# Tuning a nanobody interface against an Hpt domain protein

The target is an Hpt (histidine phosphotransfer) domain protein from Pirellulaceae, and the sequence used may represent one domain of it. The binding site is a largely helical surface of mixed hydrophobic and acidic side chains, bordered by a loop near the C terminus.

Target sequence: MNETQKARFSEALSRLAGDEEMLLILADIAIEDLPPMVVHLSEQLADDELTSAAATAHAMKGLLSSFETGTPTSELQALINAARSGNTSEAQALYTKTKPAIEQLLAEIETLVQNNQPS

Starting nanobody (VHH) sequence: QLQLVESGGGLVQAGGSLRLSCTASGSVQIMGWFRQGPGKEREFVASINRGGDRIYYVDSVKGRFTISRDNAKNTLYLQMNSLKSEDTAVYYCAAFERIDYQIYVHWGKGTRVTVSS

Predicted complex (target, then binder):
Amino acid sequence: MNETQKARFSEALSRLAGDEEMLLILADIAIEDLPPMVVHLSEQLADDELTSAAATAHAMKGLLSSFETGTPTSELQALINAARSGNTSEAQALYTKTKPAIEQLLAEIETLVQNNQPS
Amino acid sequence: QLQLVESGGGLVQAGGSLRLSCTASGSVQIMGWFRQGPGKEREFVASINRGGDRIYYVDSVKGRFTISRDNAKNTLYLQMNSLKSEDTAVYYCAAFERIDYQIYVHWGKGTRVTVSS
């Protein structure tokens, strides 16, 4: 990992006792699993499938928490709560607001994987 | 619970080759090899994703070791060439999978590799 990446993910690395290789393994899982979840959550909310939406958002929060525990990851908790409470309009509004920042975090995680691939 | 069984360790002369195998009891996202040398902490060696298109090596083994997997057999391989005395270690198979919101790591019992000069 370069110095910029180490700075961006310094808290995540600290939780792993500085294990960069473990963070890359977690990133590899994240870049495989997160893109379908981002799409599925949009579809589940559009179809009023709130139980599934809450489960997907919870799984997304868990995966993203390996890299970032604050914004945007922390904002998924309000979405989870709204879905569990049956508040479809609120959950949709929260996701529309939060989704771009989640996609930006995913792009940063993808850059970790791309920059550290074998040559 | 996922089971991992390593094989292929042994005694080999420096410059020689060994092939390690690890059979998993089920399909997993990421498989890898770790090793623990005498008096050292366990260290990462190599990992491979399910598709085989994302492969990572620790710098000390690049160009000498090749990781691969056969998903039909749930088997992970490590081809070790140009072996050095510093490669002497117990080699552990590891598997990483996501279940719901958590990532789990499963470890094999290890297979010993001894490289003599």
């Amino acid at each position: 990992m370069n110095e910029t990446q180490k700075a961006r993910f310094s808290e995540a690395l600290s939780r792993l006792a500085g294990d960069e290789e473990m963070l890359l393994i977690l990133a590899d899982i994240a870049i495989e699993d997160l893109p379908p979840m981002v799409v599925h959550l949009s579809e589940q909310l559009a179809d009023d499938e709130l139980t599934s939406a809450a489960a997907t958002a919870h799984a997304m929060k868990g995966l993203l928490s390996s890299f970032e525990t604050g914004t945007p990851t922390s904002e998924l908790q309000a979405l989870i709560n709204a879905a569990r409470s049956g508040n479809t309009s609120e959950a949709q509004a929260l996701y529309t607001k939060t989704k771009p920042a989640i996609e930006q975090l995913l792009a940063e995680i993808e850059t970790l994987v791309q920059n550290n691939q074998p040559s | 619970q996922l089971q991992l069984v390593e094989s292929g360790g042994g005694l080999v002369q420096a410059g020689g080759s060994l092939r390690l195998s690890c059979t998993a009891s089920g399909s997993v996202q990421i498989m890898g090899w770790f090793r623990q040398g005498p008096g050292k902490e366990r260290e990462f060696v190599a990992s491979i994703n399910r598709g085989g298109d994302r492969i990572y090596y620790v710098d000390s083994v690049k160009g000498r070791f090749t990781i691969s997997r056969d998903n039909a057999k749930n088997t992970l391989y490590l081809q070790m060439n140009s072996l050095k005395s510093e490669d002497t270690a117990v080699y552990y198979c590891a598997a990483f999978e996501r279940i719901d919101y958590q990532i789990y790591v499963h470890w094999g019992k290890g297979t010993r590799v001894t490289v003599s000069s």

All structures and binding effects described here were computed, and none was measured in the laboratory. Residues are numbered sequentially along each chain, not by an antibody scheme. Each variant was built on and compared with the baseline, meaning the best design up to that point.

## 1. Q29N

The Q29N variant ranked far worse than the starting design. Binder Q29 had rested against target I29 and formed a hydrogen bond to target D33, but with asparagine the complex could not be modelled reliably. Asparagine carries the same amide on a side chain one methylene shorter, so insufficient reach was a plausible cause. Q29 was kept.

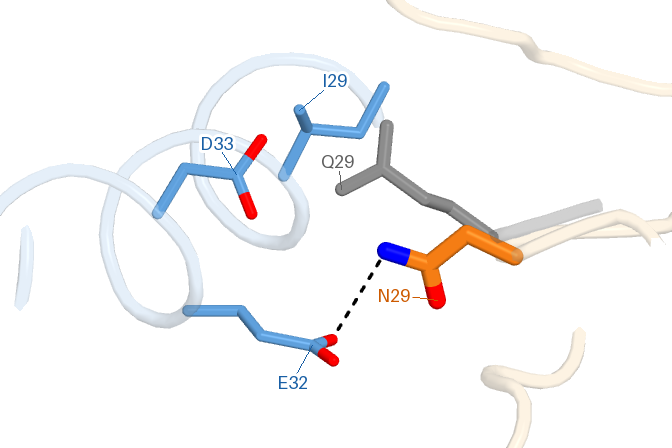
Q29N is shown near target I29, E32 and D33, with the old side chain in gray, the new one in orange and target residues in blue. Dashes in these pictures mark polar contacts in a single prediction; a bond that most other predictions lack is treated as absent in the text.

## 2. Y56W

Y56W left predicted affinity essentially unchanged. Binder Y56 had contacted target N116, whereas the larger tryptophan spread across target L24, V113, N116, Q117 and P118. Meanwhile, neighboring binder I55 lost its contact with target P118, which may have offset the broader packing. The mutation was not carried forward.

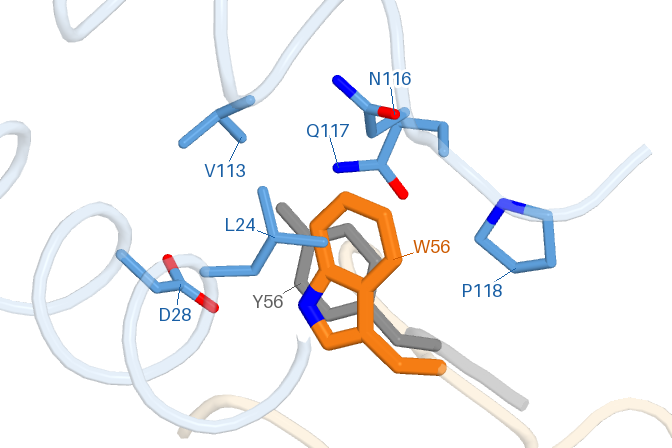
Y56W is shown with target L24, D28, V113, N116, Q117 and P118.

## 3. Y101D

Y101D was predicted to strengthen binding. The tyrosine had packed against target H58, and aspartate preserved that contact while adding a hydrogen bond, as a carboxylate can with a histidine ring. Elsewhere, binder Q29 gained a hydrogen bond to target E32. Either bond may have contributed in this background, and the variant became the baseline.

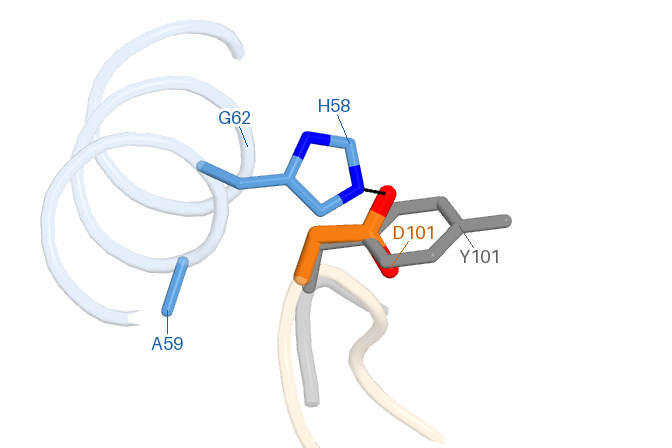
Y101D is shown beside target H58, A59 and G62.

## 4. Y56L/V105E

The double mutant Y56L/V105E was predicted to bind better. In the model of the current baseline, binder Y56 lay against target L24, D28, N116 and Q117, with hydrogen bonds to D28 and Q117. Leucine exchanged these interactions for packing against target E21 and L24, the latter a natural partner for an aliphatic side chain.

Binder V105 had made no consistent contact, and its glutamate replacement only grazed target M22. Binder I103 also lost a contact with target L63. The gain could not be assigned to either mutation alone, and both joined Y101D in the baseline.

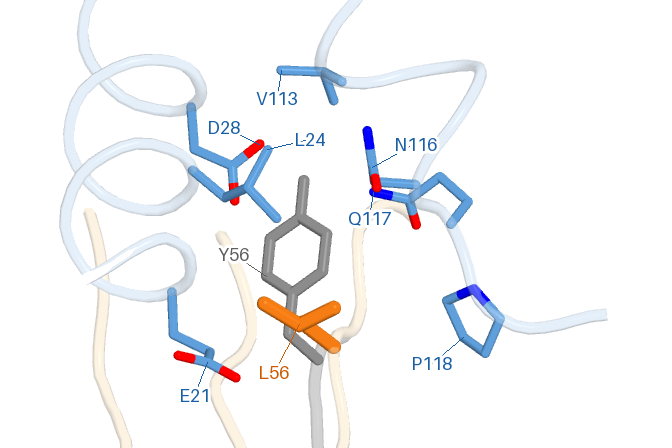
Y56L is shown among target E21, L24, D28, V113, N116, Q117 and P118.

## 5. R98K

With R98K, predicted affinity decreased sharply. Binder R98 had formed a salt bridge with target D33 while packing against target D33, M37 and L63. The lysine variant gave no dependable binding arrangement, despite conserving the positive charge. This suggested that arginine's length or its flat guanidinium group also mattered, and R98 stayed.

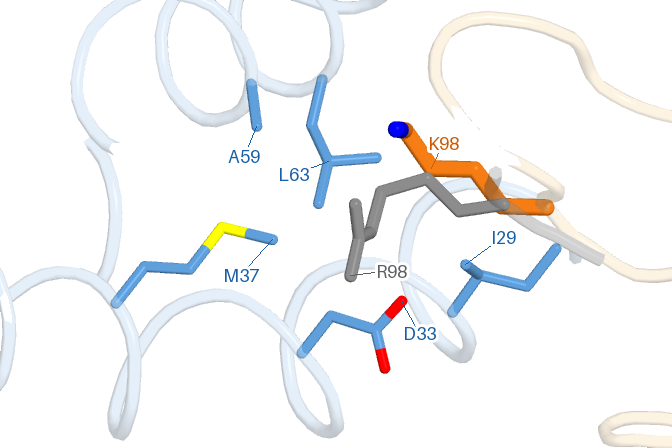
R98K is shown with target I29, D33, M37, A59 and L63.

## 6. F96E/I103Y

F96E/I103Y ranked far below the baseline. Binder F96 had covered target M22 and I25, and binder I103 had met target L26 and I29, all on one hydrophobic helix face. The variant could not be placed on the target with confidence. Burying a charge or crowding the helix with tyrosine could each have been responsible, and neither mutation was retained.

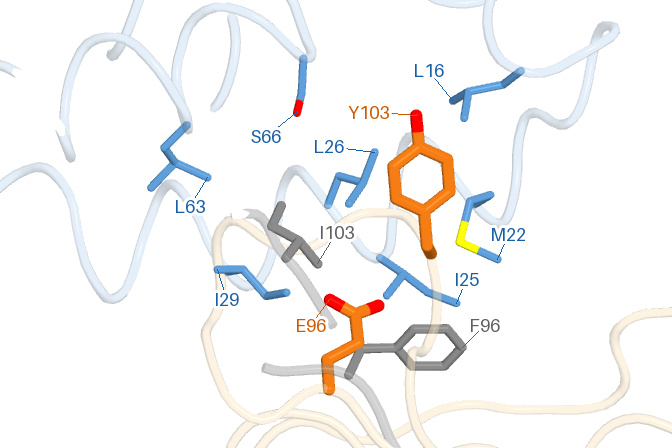
F96E/I103Y is overlaid on the earlier design's pose, with target L16, M22, I25, L26, I29, L63 and S66.

## 7. I30Y/E105Y

I30Y/E105Y was predicted to weaken binding greatly. Binder I30 had sat against target I25, D28 and I29, while binder E105 only brushed target M22. No trustworthy model of the new complex emerged. An aromatic ring may have been too bulky at position 30, although an effect of E105Y could not be excluded. The baseline stood.

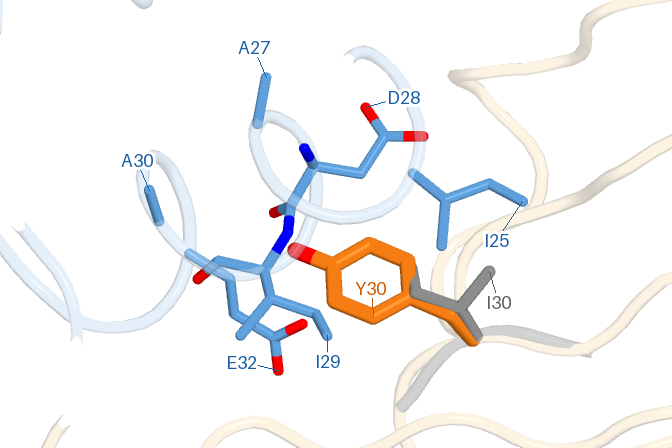
I30Y is superimposed on the earlier design's pose, beside target I25, A27, D28, I29, A30 and E32.

## 8. D53R/D101I

The D53R/D101I variant was predicted to bind worse. Binder position 53 made only marginal contact with target Q117, whichever charge it carried. At binder position 101, isoleucine packed against target H58 and A59 but could not reproduce aspartate's hydrogen bond to H58. The effects of this replacement and the charge reversal were not separated, and both were set aside.

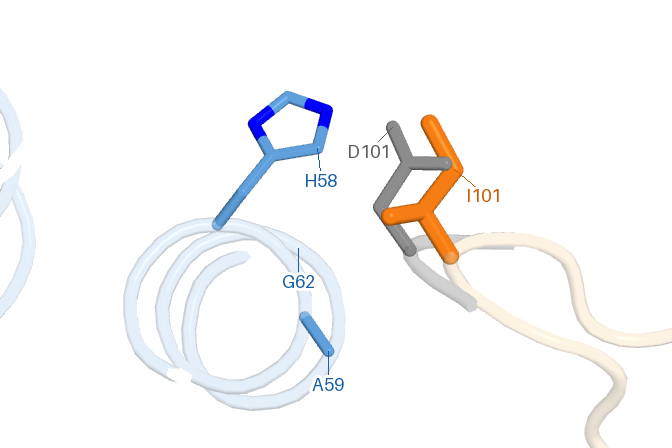
D101I is shown next to target H58, A59 and G62.

## 9. D101Y

The reversion D101Y ranked about level with the baseline. Tyrosine maintained packing against target H58 but gave up the hydrogen bond. Taken with variant 3, this suggested that the bond was dispensable and that aspartate's advantage depended on the surrounding sequence, which had since changed at binder positions 56 and 105. The contacts did not explain that dependence. D101 remained in the baseline.

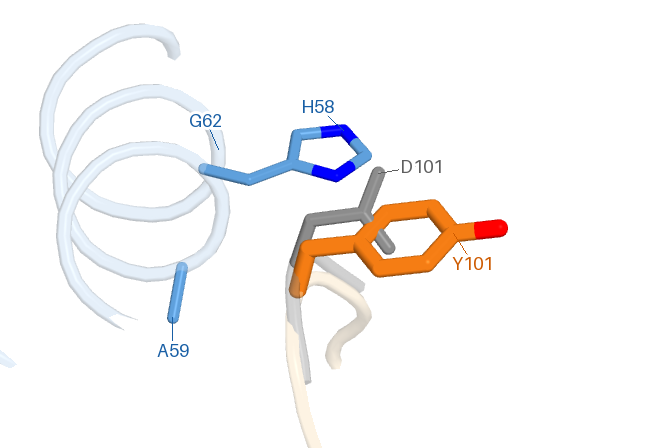
D101Y is shown with target H58, A59 and G62.

## 10. F96N

Predicted affinity decreased steeply with F96N. Phenylalanine had supplied a broad nonpolar surface to target M22 and I25, and without it the binder's placement became uncertain. A small polar amide probably could not cover these hydrophobic side chains, so even an uncharged replacement was costly. F96 was retained.

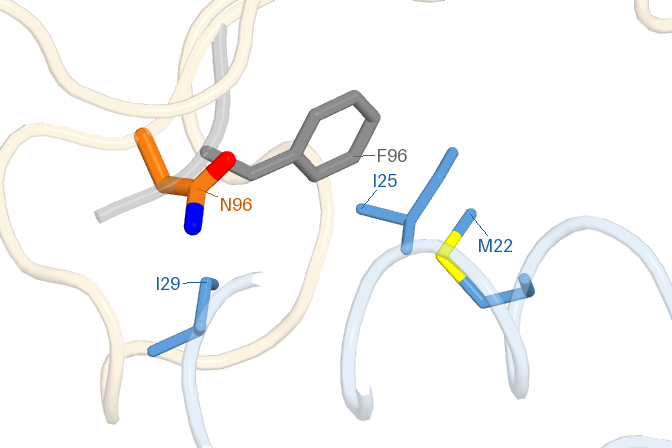
F96N is laid onto the earlier design's pose, near target M22, I25 and I29.

## 11. F96M

The F96M variant was predicted to bind much worse. Methionine is chemically compatible with target M22 and I25, the partners of binder F96, yet it too yielded no reliable complex. Hydrophobicity alone therefore seemed insufficient, and the size and rigid shape of the aromatic ring probably mattered. The baseline kept its phenylalanine.

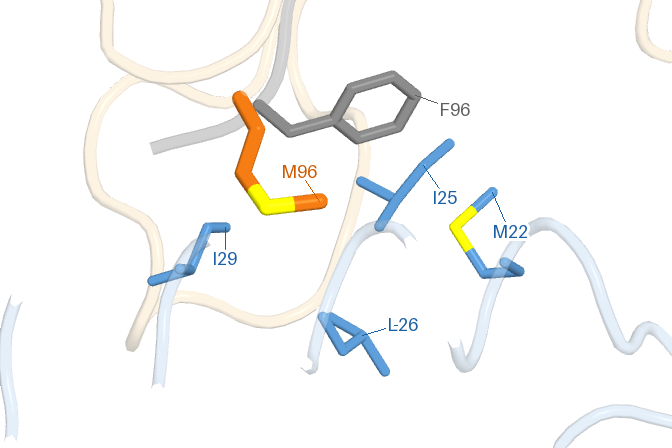
F96M is overlaid on the earlier design's pose, with target M22, I25, L26 and I29.

## 12. R54Q/L56V

Together, R54Q/L56V ranked far worse. Binder R54 had formed a salt bridge with target D28, donated a hydrogen bond to its backbone, and packed against target D28, I31, V113 and Q117. Binder L56 had contacted target E21 and L24.

The variant's binding geometry could not be established. Glutamine removed the charge needed for the salt bridge, and valine shortened the reach of position 56, so either or both could have caused the loss. Neither was adopted.

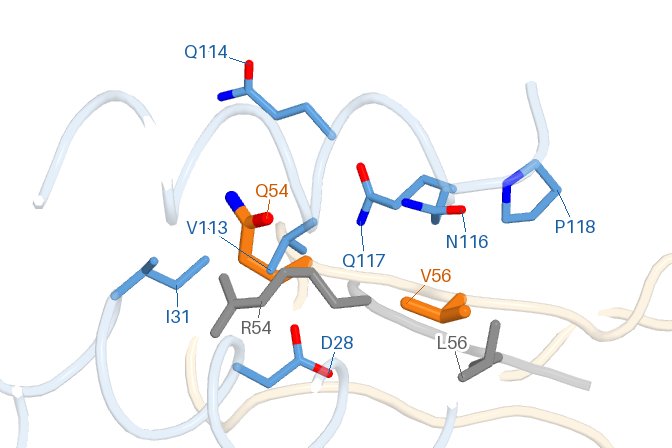
R54Q/L56V is shown with target D28, I31, V113, Q114, N116, Q117 and P118.

## 13. I103L

I103L was predicted to weaken binding substantially. Isoleucine had touched target L26 and I29, whereas leucine reached only L26. In addition, binder R98 lost its packing against target D33 and M37. Because the two isomers differ in where they branch, the result pointed to a close shape requirement, perhaps one that also helped to position R98. I103 was kept.

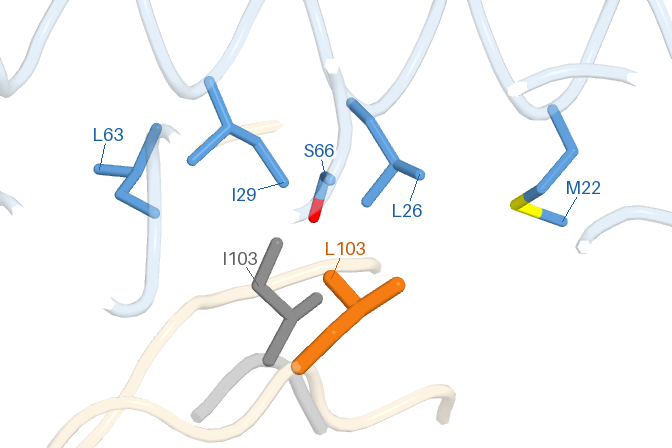
I103L is shown among target M22, L26, I29, L63 and S66.

## 14. Q29N

Q29N, now made on the baseline carrying Y56L/Y101D/V105E, ranked worse. Where glutamine had packed against target I29 and hydrogen-bonded to target D33, asparagine only skimmed both. Binder R54 gained a salt bridge to target E32 and binder I103 gained contact with target L63, but these apparently did not compensate. The penalty was milder than in variant 1 and again consistent with inadequate reach, so Q29 stayed.

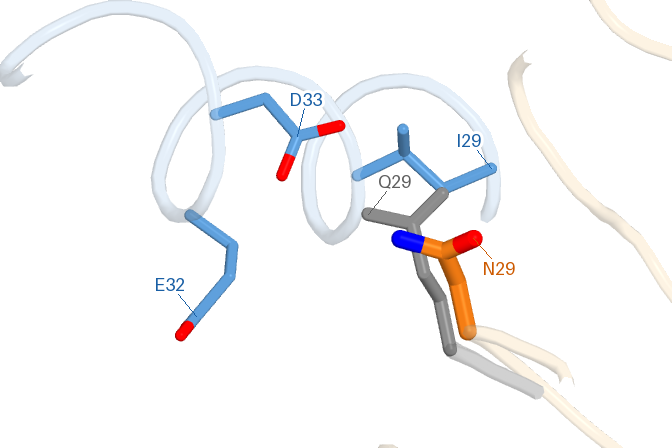
Q29N is shown beside target I29, E32 and D33.

## 15. I30V/S47F

For I30V/S47F, predicted affinity decreased greatly. The nanobody settled into a different pose, in which binder V30 contacted target I25 without isoleucine's contacts to target D28 and I29. Binder S47 had also touched target I25, but phenylalanine instead met target M22, L26 and I29. The large ring may have forced the rearrangement, though this pair alone could not establish that. The baseline was unchanged.

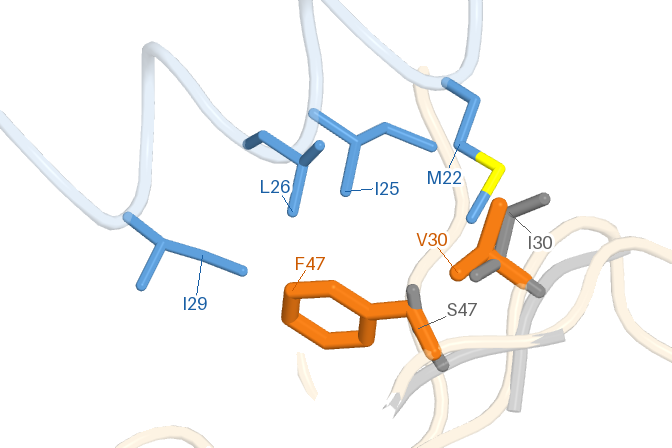
I30V/S47F is shown with the old binder laid onto the new pose, near target M22, I25, L26 and I29.

## 16. R98I

The R98I variant was predicted to bind far worse. Isoleucine could not replace arginine's salt bridge to target D33, and it was probably too short to span target M37 and L63 as well. No convincing bound structure was obtained. Alongside R98K, this implied that neither charge nor hydrophobic bulk sufficed alone, and arginine was retained.

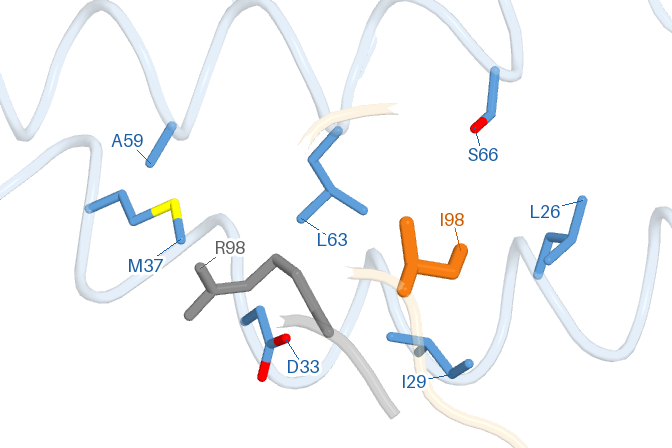
R98I is shown with target L26, I29, D33, M37, A59, L63 and S66.

## 17. I30V

With I30V alone, predicted affinity increased. Valine kept the contact with target I25 and relinquished those with target D28 and I29. At the same time, binder N49 came to rest against target D28, and binder R50 against target E32. Trimming the side chain may have let these residues approach the helix.

The variant became the baseline. Since it differed from variant 15 only at binder position 47, it also identified S47F as the damaging mutation in that pair.

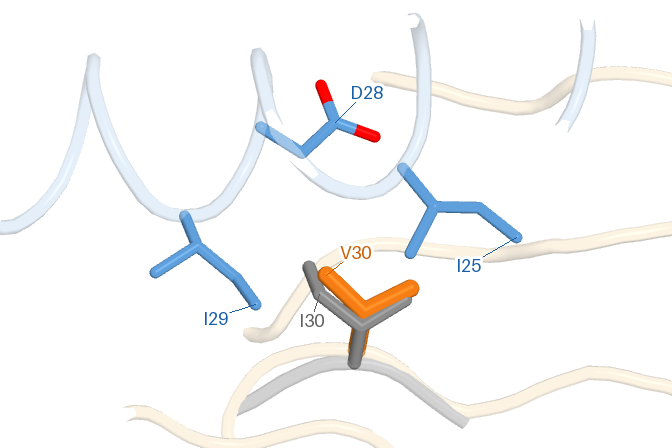
I30V is shown next to target I25, D28 and I29.

## The final design

The best design overall was variant 17, which carried I30V/Y56L/Y101D/V105E. It ranked far better than the starting nanobody, and its interface was predicted with confidence.

Final sequence: QLQLVESGGGLVQAGGSLRLSCTASGSVQVMGWFRQGPGKEREFVASINRGGDRILYVDSVKGRFTISRDNAKNTLYLQMNSLKSEDTAVYYCAAFERIDDQIYEHWGKGTRVTVSS

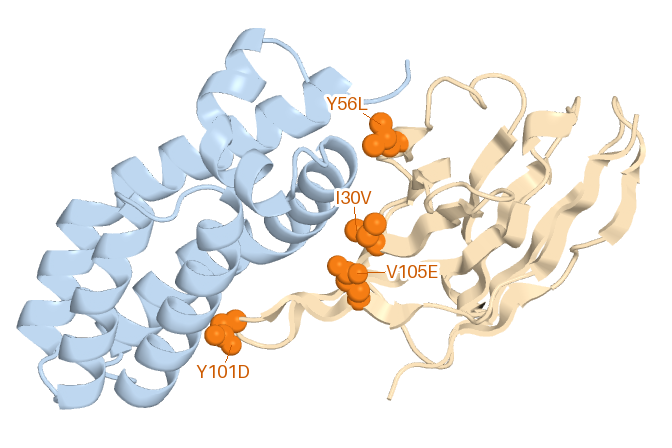
The whole final complex is shown with the target in pale blue, the binder in pale orange and the side chains that differ from the start as orange spheres.

## What this target wants from a binder

The predictions favored closely fitted nonpolar side chains over the target helix bearing M22, I25, L26 and I29. On the binder, this meant phenylalanine at 96, isoleucine at 103 and a compact valine at 30, with a small serine at 47. Binder F44 also packed against target E21 and I25, but it was never varied.

Around that patch, the models favored long polar side chains able to reach the target's acidic residues. Binder R98 formed a salt bridge to target D33, and binder Q29 hydrogen-bonded to target E32 and D33. Binder R54 and R50 paired with target D28 and E32, respectively, although neither was tested alone. Binder positions 56 and 101 were more permissive: tryptophan matched tyrosine at 56, leucine there was favored together with E105, and aspartate at 101 equalled or outranked tyrosine depending on the background.

The changes to avoid, according to the predictions, were shortening binder Q29, removing the ring of F96, replacing R98 and placing a bulky ring at 47. Even the conservative mutations R98K and I103L carried large predicted penalties, so at the center of this site, length and shape appeared to matter as much as chemical class.